Side-chain changes in a nanobody designed against FliS

The target is the flagellar export chaperone FliS from Vagococcus.

Target sequence: MTYNNKGNSAYVNNQILTASPKKLIEILYEAGIKHSKLAIFHLDQGNLQEINTQLIKVQDIVLELKYAVAPTPDSDVPDQLISLYDFMYNQLLLANTEKNKERVELVKKMLEELLETWLVL

Starting nanobody, numbered sequentially along the chain: EVQLLESGGGEVQPGGSLRLSCAASGFTVSNYIMSWYRQAPGKQREWVSTIFLDGSTKYAESVKGRFTISRDNAKNTLYLQMSSLRAEDTAVYYCARIRYGSISTDSPDDIDVWGQGTLVTVKP

Predicted structure:
Amino acid sequence: MTYNNKGNSAYVNNQILTASPKKLIEILYEAGIKHSKLAIFHLDQGNLQEINTQLIKVQDIVLELKYAVAPTPDSDVPDQLISLYDFMYNQLLLANTEKNKERVELVKKMLEELLETWLVL
Amino acid sequence: EVQLLESGGGEVQPGGSLRLSCAASGFTVSNYIMSWYRQAPGKQREWVSTIFLDGSTKYAESVKGRFTISRDNAKNTLYLQMSSLRAEDTAVYYCARIRYGSISTDSPDDIDVWGQGTLVTVKP
Repeated sequence: MTYNNKGNSAYVNNQILTASPKKLIEILYEAGIKHSKLAIFHLDQGNLQEINTQLIKVQDIVLELKYAVAPTPDSDVPDQLISLYDFMYNQLLLANTEKNKERVELVKKMLEELLETWLVL
Repeated sequence: EVQLLESGGGEVQPGGSLRLSCAASGFTVSNYIMSWYRQAPGKQREWVSTIFLDGSTKYAESVKGRFTISRDNAKNTLYLQMSSLRAEDTAVYYCARIRYGSISTDSPDDIDVWGQGTLVTVKP
């Protein structure tokens, strides 16, 4: 996976200003998984305002991950990552509109597998 | 159970065409990046083509312009349309599902589900 040093968000800036670029992406994946879990919990409970809040947080994290992708002219990895993040964002949008827990579960699975790969790089 | 089942292989003359199908079960094809690989006798599996979540496609240089990867989301099926077939295209063709977070679509190390394969024989 390819990321640049410029990936920042308000969420990341509040947590670690001196973290390495690898650690910043790790934090984003972990936060995305956390907020996906909270969204799933509130979907089960019917807490509509909290569902919206948590899904918007996951959407913002996915956008930050997308915009952090560094172009690499001789690799298709950046294009693959961008495509995956666009798909996740759309799934989260639909999940919130439909109150569809299955779409959030899919995004959570994607983030978990991305984190697994990221940790061994 | 997650499964991929290829079909449509057979014998063909040089210059001929075949369409391979890969029926997926236990998951939705449009939720994954999907690929075709092939293995010629005595050789290692090699990447052929990939279709991405947004529908964009990539091809190995050896098949570019002759093969077309596509999918039918209603049928949950992946396709490989092969044309202008040559003897060197003789191989067992495999449908493959790429694990989320994979580094590349042209390495078998990134595949978490393989099909059983379908044999394509192009007569010499």

All structures and binding outcomes described here are computed rather than measured.

The first step is Y32R in CDR1, where the tyrosine grazes target K109. Our model estimates that Y32R diminishes binding, so the starting design stays. The variant has no reliable pose, but a positive charge beside the target's lysine is a plausible cause.

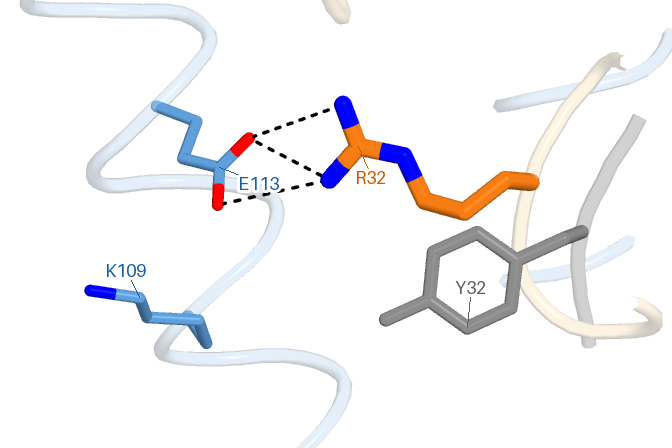
Y32R near target K109 and E113, with the old side chain in gray, the new one in orange and target residues in blue. Here and below, any dashes link polar atoms that lie close in one sampled model; a bond that most other predictions lack is treated as absent in the text.

Y100F removes the hydroxyl from a CDR3 tyrosine that lies against target L84, L106, K109, M110 and E113. Once it is introduced, the nanobody is predicted to bind more tightly, and the change is kept. F100 retains these contacts except L84, along with its backbone hydrogen bond to E113, and binder Y32 settles against target K109. This largely nonpolar patch probably suits a ring with no polar group to bury.

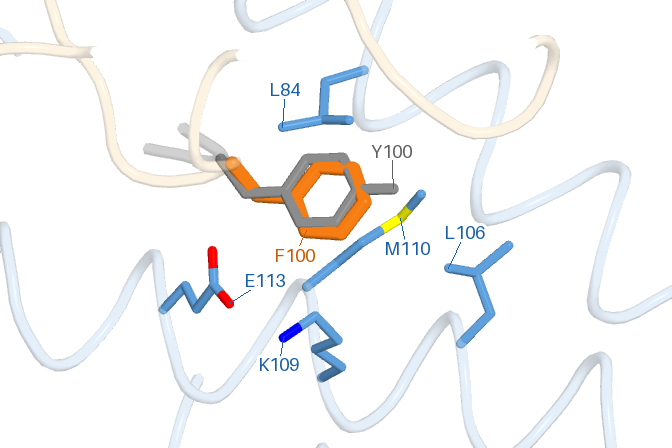
Y100F with target L84, L106, K109, M110 and E113.

N31E + I103E replaces a CDR1 asparagine resting on target F87 and L106 and a CDR3 isoleucine resting on target V77. Under this pair, predicted binding is far worse, and both changes are dropped. The model cannot place the variant with confidence. Each change brings a charge to a hydrophobic contact, so either could be responsible.

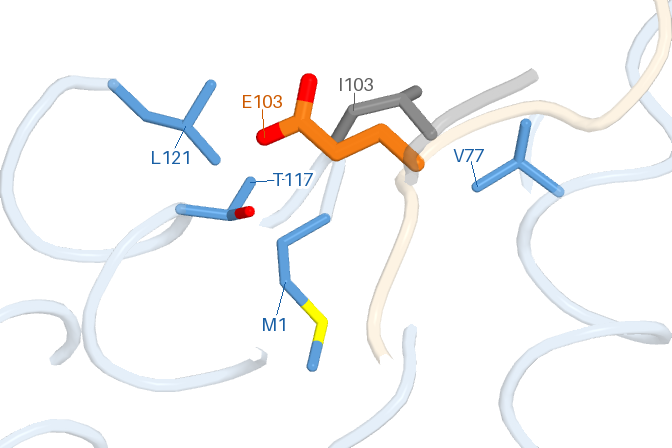
I103E, overlaid on the earlier pose, with target M1, V77, T117 and L121.

N31D + S104L alters the same asparagine and a CDR3 serine with no steady target contact. This variant is expected to bind far better, and both changes are carried forward. D31 still meets target F87 and L106, while L104 reaches target L81, L114, T117 and W118. Binder Y32, R99 and D106 also gain packing against target L106, E113 and V77, respectively. Filling a hydrophobic pocket with leucine is a likely contributor, although this step does not separate the two changes.

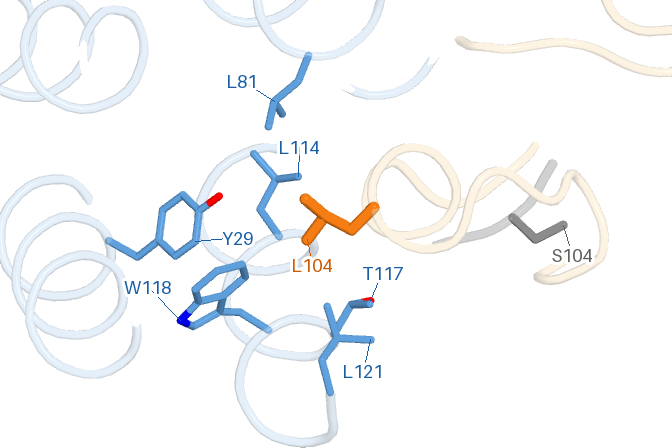
S104L, with the old binder overlaid on the new pose, near target L81, L114, T117 and W118.

G101Q + I103R changes two CDR3 residues. The glycine brushes target E113, L114 and T117, and the isoleucine now lies on target Q80, L81 and L84. Versus the best design so far, the variant is predicted to be a much weaker binder and is set aside. No dependable pose emerges. Glutamine may crowd the target helix, arginine may be poorly tolerated against the leucines, or both.

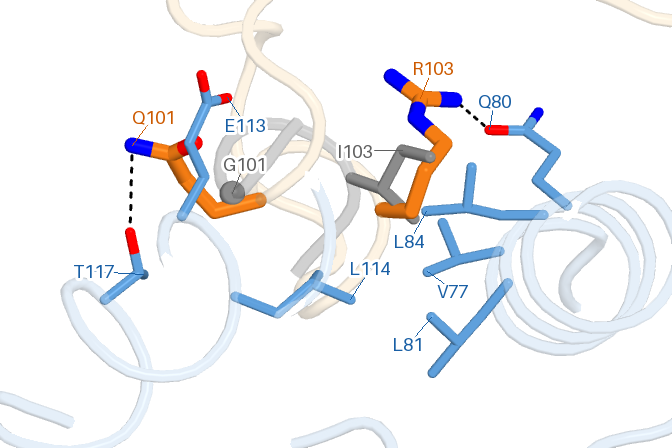
G101Q + I103R with target Q80, L81, L84, E113, L114 and T117.

F100L replaces the CDR3 ring that now contacts target L84, L106, M110 and E113. The model estimates that it greatly diminishes binding, so F100 stays. The pose shifts, and L100 touches only M110, without the backbone hydrogen bond to E113. Binder P108 gains target Y3, but binder D31, Y32 and R99 lose their packing on target F87, L106 and E113, respectively. Leucine seems too small to span the patch and hold the loop in place.

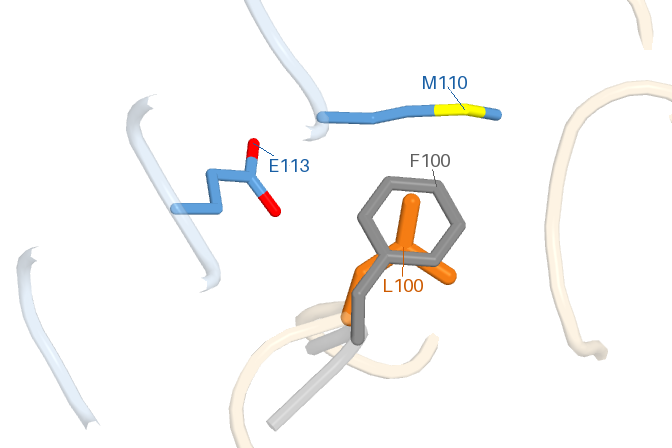
F100L, with the old binder overlaid on the new pose, near target M110 and E113.

Y32T shortens the CDR1 side chain that now rests on target L106 and K109. With threonine in place, modelled binding is about as tight as before, and the change is not adopted. T32 makes no steady contact, and binder D31 and K58 lose packing on target F87 and D76, respectively. Binder W47, T50 and F52 all gain target Y3, which may offset these losses. Since the ring appears dispensable, the Y32R penalty probably comes from the arginine itself.

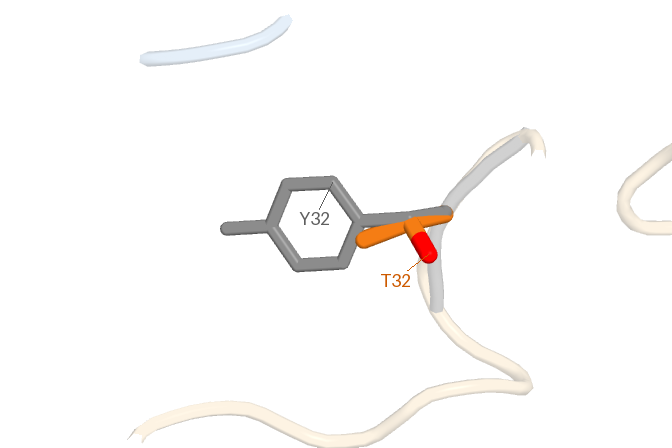
Y32T, with the old binder overlaid on the new pose and no target residue close enough to draw.

R99H replaces a CDR3 arginine that packs against target E113 and forms salt bridges with it and with target E116. Under this change, predicted binding is essentially unaffected, and R99 remains. H99 still lies against E113 and hydrogen-bonds to E116, while binder D31 loses its packing on target F87. A polar partner appears sufficient for these glutamates, even without salt bridges.

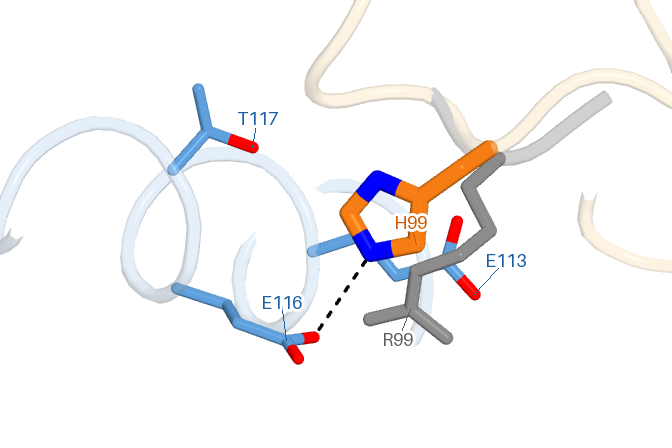
R99H with target E113, E116 and T117.

L104I substitutes an isomer for the CDR3 leucine seated among target L81, L114, T117 and W118. This variant is expected to bind far worse and is discarded. There is no trustworthy pose to inspect. Isoleucine is similarly hydrophobic but branches closer to the backbone, which suggests that shape matters here.

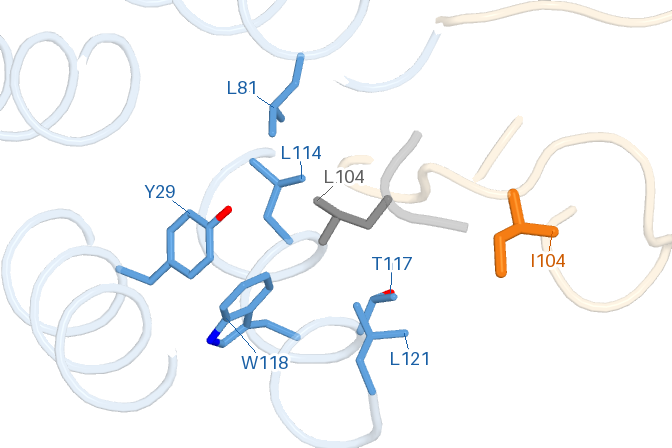
L104I, overlaid on the earlier pose, with target L81, L114, T117 and W118.

L104A trims the same leucine, in the same pocket, to a methyl group. Versus the best design so far, the variant is predicted to be far weaker, so L104 is retained. The model finds no convincing pose. Alanine presumably leaves the pocket empty, which supports a major role for the leucine in the gain from N31D + S104L.

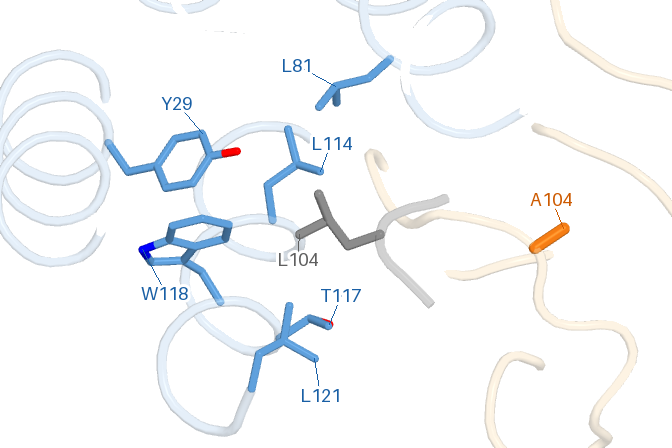
L104A, overlaid on the earlier pose, with target L81, L114, T117 and W118.

G101W + T105F adds two aromatic groups to CDR3. The glycine lightly touches target E113, L114 and T117, and the threonine skims target T117 and L121. Our model estimates that the pair sharply diminishes binding, and neither change is kept. The pose is uncertain. There may be too little room beside the helix for one or both rings.

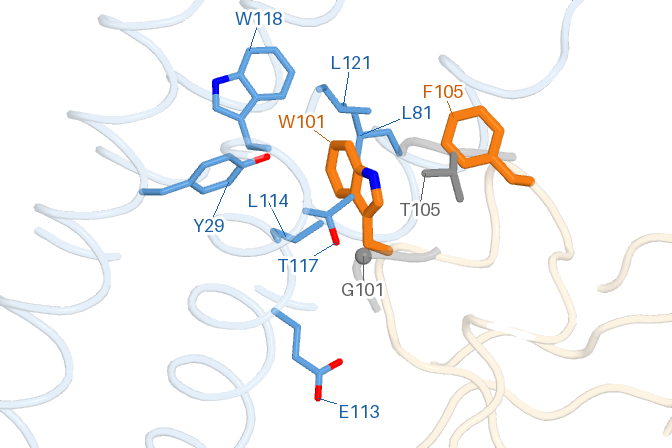
G101W + T105F with target E113, L114, T117, W118 and L121.

I103Q puts a polar amide in place of the CDR3 isoleucine lying on target Q80, L81 and L84. Once it is introduced, the nanobody becomes a far weaker binder in the model, and I103 stays. No reliable pose is found. This single change suggests that the site needs a nonpolar side chain, consistent with the paired losses involving glutamate and arginine here.

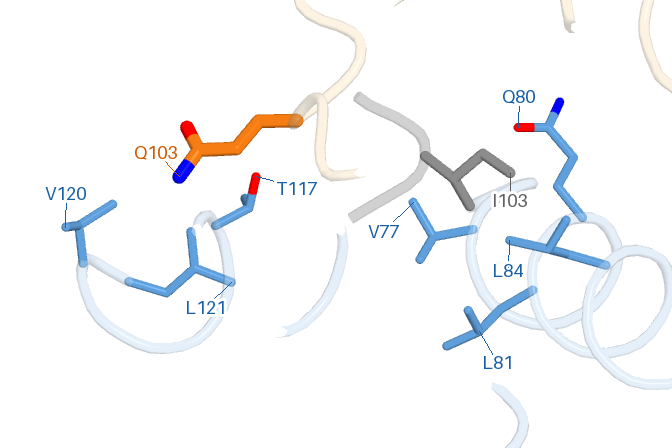
I103Q, overlaid on the earlier pose, with target V77, Q80, L81 and L84.

F52D exchanges the CDR2 ring resting on target Q80 for a short acid. Under this change, computed binding is much worse, so F52 is kept. The variant cannot be placed reliably. Aspartate likely gives up the ring's broad packing surface while adding a charge that is costly to bury.

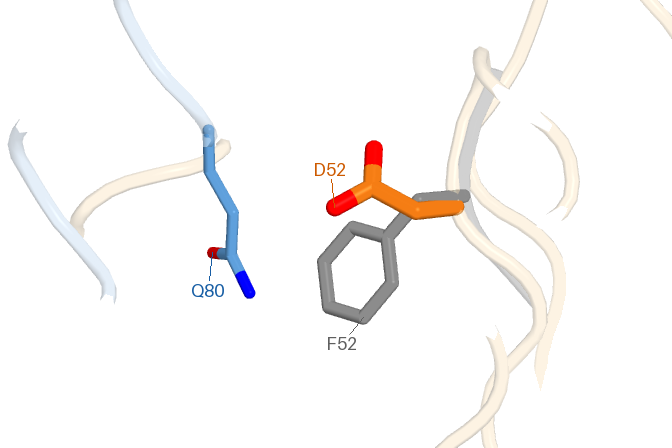
F52D, overlaid on the earlier pose, with target Q80.

D112L removes a CDR3 aspartate that forms a salt bridge with target K109 but also sits near the like charge of target E113. The variant is expected to bind far worse and is rejected. L112 only grazes E113, and binder K58 loses packing on target D76. Binder W47 and D106 gain contacts with target Y3, and binder L104 reaches target L17. The salt bridge apparently matters more than these gains or any relief from repulsion.

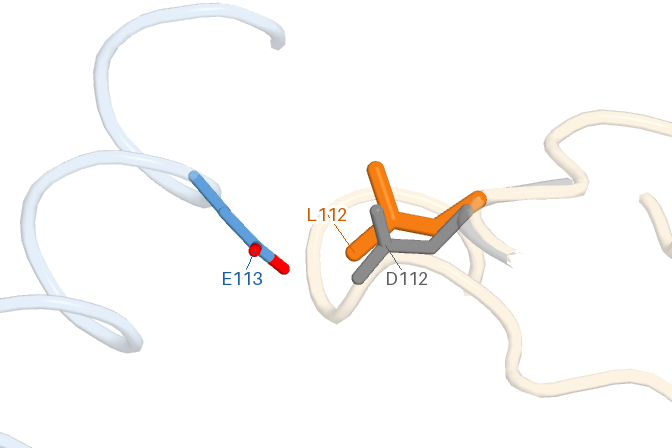
D112L, with the old binder overlaid on the new pose, near target E113.

L104P places proline at the CDR3 position that contacts target L81, L114, T117 and W118. Versus the best design so far, this is predicted to be a much weaker binder, and leucine stays. The model gives no dependable pose. Proline probably cannot reach into the pocket, and its constrained backbone may also distort the loop.

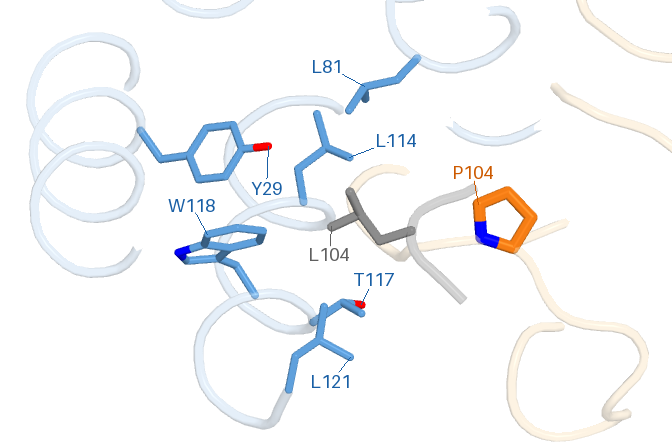
L104P, overlaid on the earlier pose, with target L81, L114, T117 and W118.

F100I puts a branched aliphatic group in place of the CDR3 ring on target L84, L106, M110 and E113. The model estimates that it greatly reduces binding, so it is dropped. I100 keeps the backbone hydrogen bond and most contacts but misses L106. Binder Y32 and D106 also lose packing on target K109 and V77, respectively. Together with F100L, this suggests that the patch needs the reach and flat face of a ring.

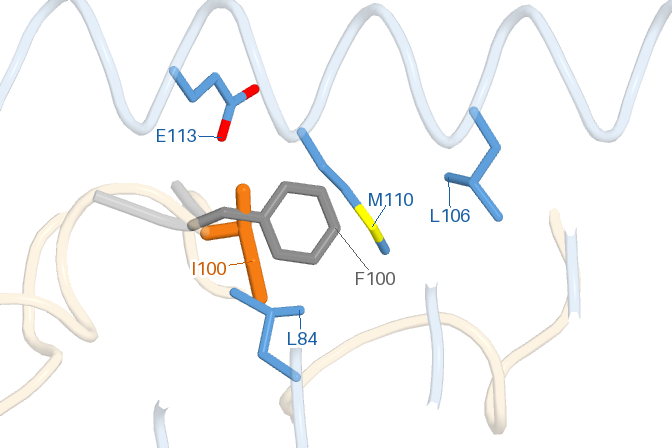
F100I with target L84, L106, M110 and E113.

K58L replaces a CDR2 lysine that lies against target D76 and forms a salt bridge with it. Once leucine is introduced, predicted binding becomes far weaker, and K58 is retained. The pose is unresolved, but leaving the target's aspartate without its charged partner is a likely cause.

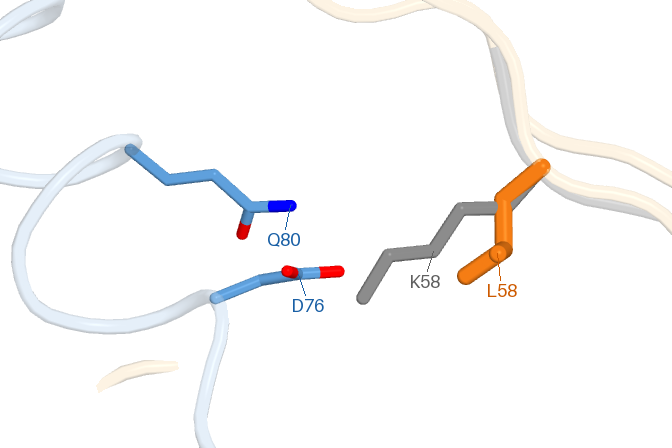
K58L, overlaid on the earlier pose, with target D76 and Q80.

I98L alters a residue near the start of CDR3 that has no steady target contact. Under this change, predicted binding is better, and it is kept. L98 only brushes target Y3, but binder W47 and T50 now pack against that tyrosine, and T50 hydrogen-bonds to it. Binder K58 loses packing on target D76 while keeping the salt bridge. The benefit may be indirect, through better seating of Y3, although Y3 contacts also appear in variants that do not improve.

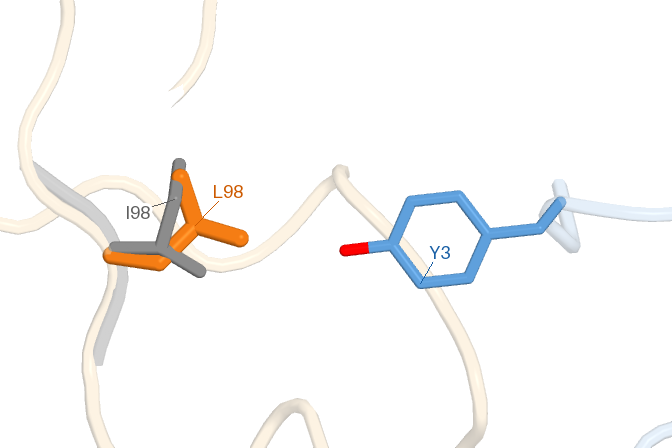
I98L, with the old binder overlaid on the new pose, near target Y3.

The best design overall is N31D + I98L + Y100F + S104L. It is predicted to bind far better than the starting nanobody, and its interface is modelled with confidence.

Final sequence: EVQLLESGGGEVQPGGSLRLSCAASGFTVSDYIMSWYRQAPGKQREWVSTIFLDGSTKYAESVKGRFTISRDNAKNTLYLQMSSLRAEDTAVYYCARLRFGSILTDSPDDIDVWGQGTLVTVKP

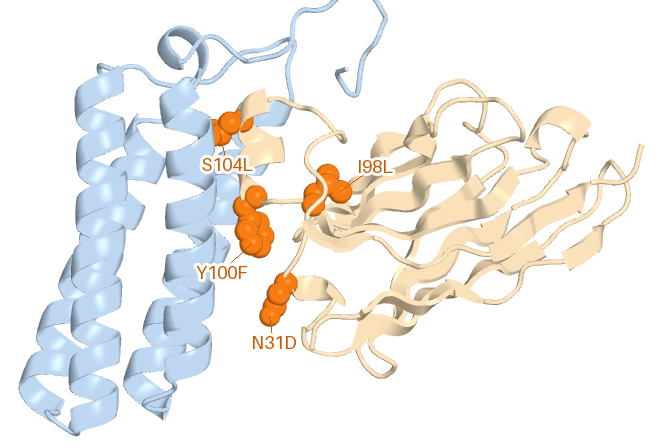
The whole final complex, with the target in pale blue, the binder in pale orange and side chains that differ from the start as orange spheres.

The predictions favor a binder whose CDR3 sets closely fitted hydrophobic side chains against the FliS helices. Binder position 100 does best with phenylalanine against target L106, M110 and E113, position 103 with isoleucine against target Q80, L81 and L84, and position 104 with leucine among target L81, L114, T117 and W118. Around this core, the model favors binder F52 on target Q80 and salt bridges from binder K58 to target D76 and from binder D112 to target K109. It also prefers leucine at binder position 98, near target Y3. Binder positions 32 and 99 are more tolerant, accepting threonine and histidine, respectively.

The predictions argue against aliphatic replacements at binder position 100, polar or charged residues at 103, and shorter or differently branched residues at 104. They also disfavor arginine at 32, aspartate at 52 and removal of the charge at 58 or 112. Larger side chains at 101 and 105 and glutamate at 31 warrant caution, although the evidence against them comes only from paired changes.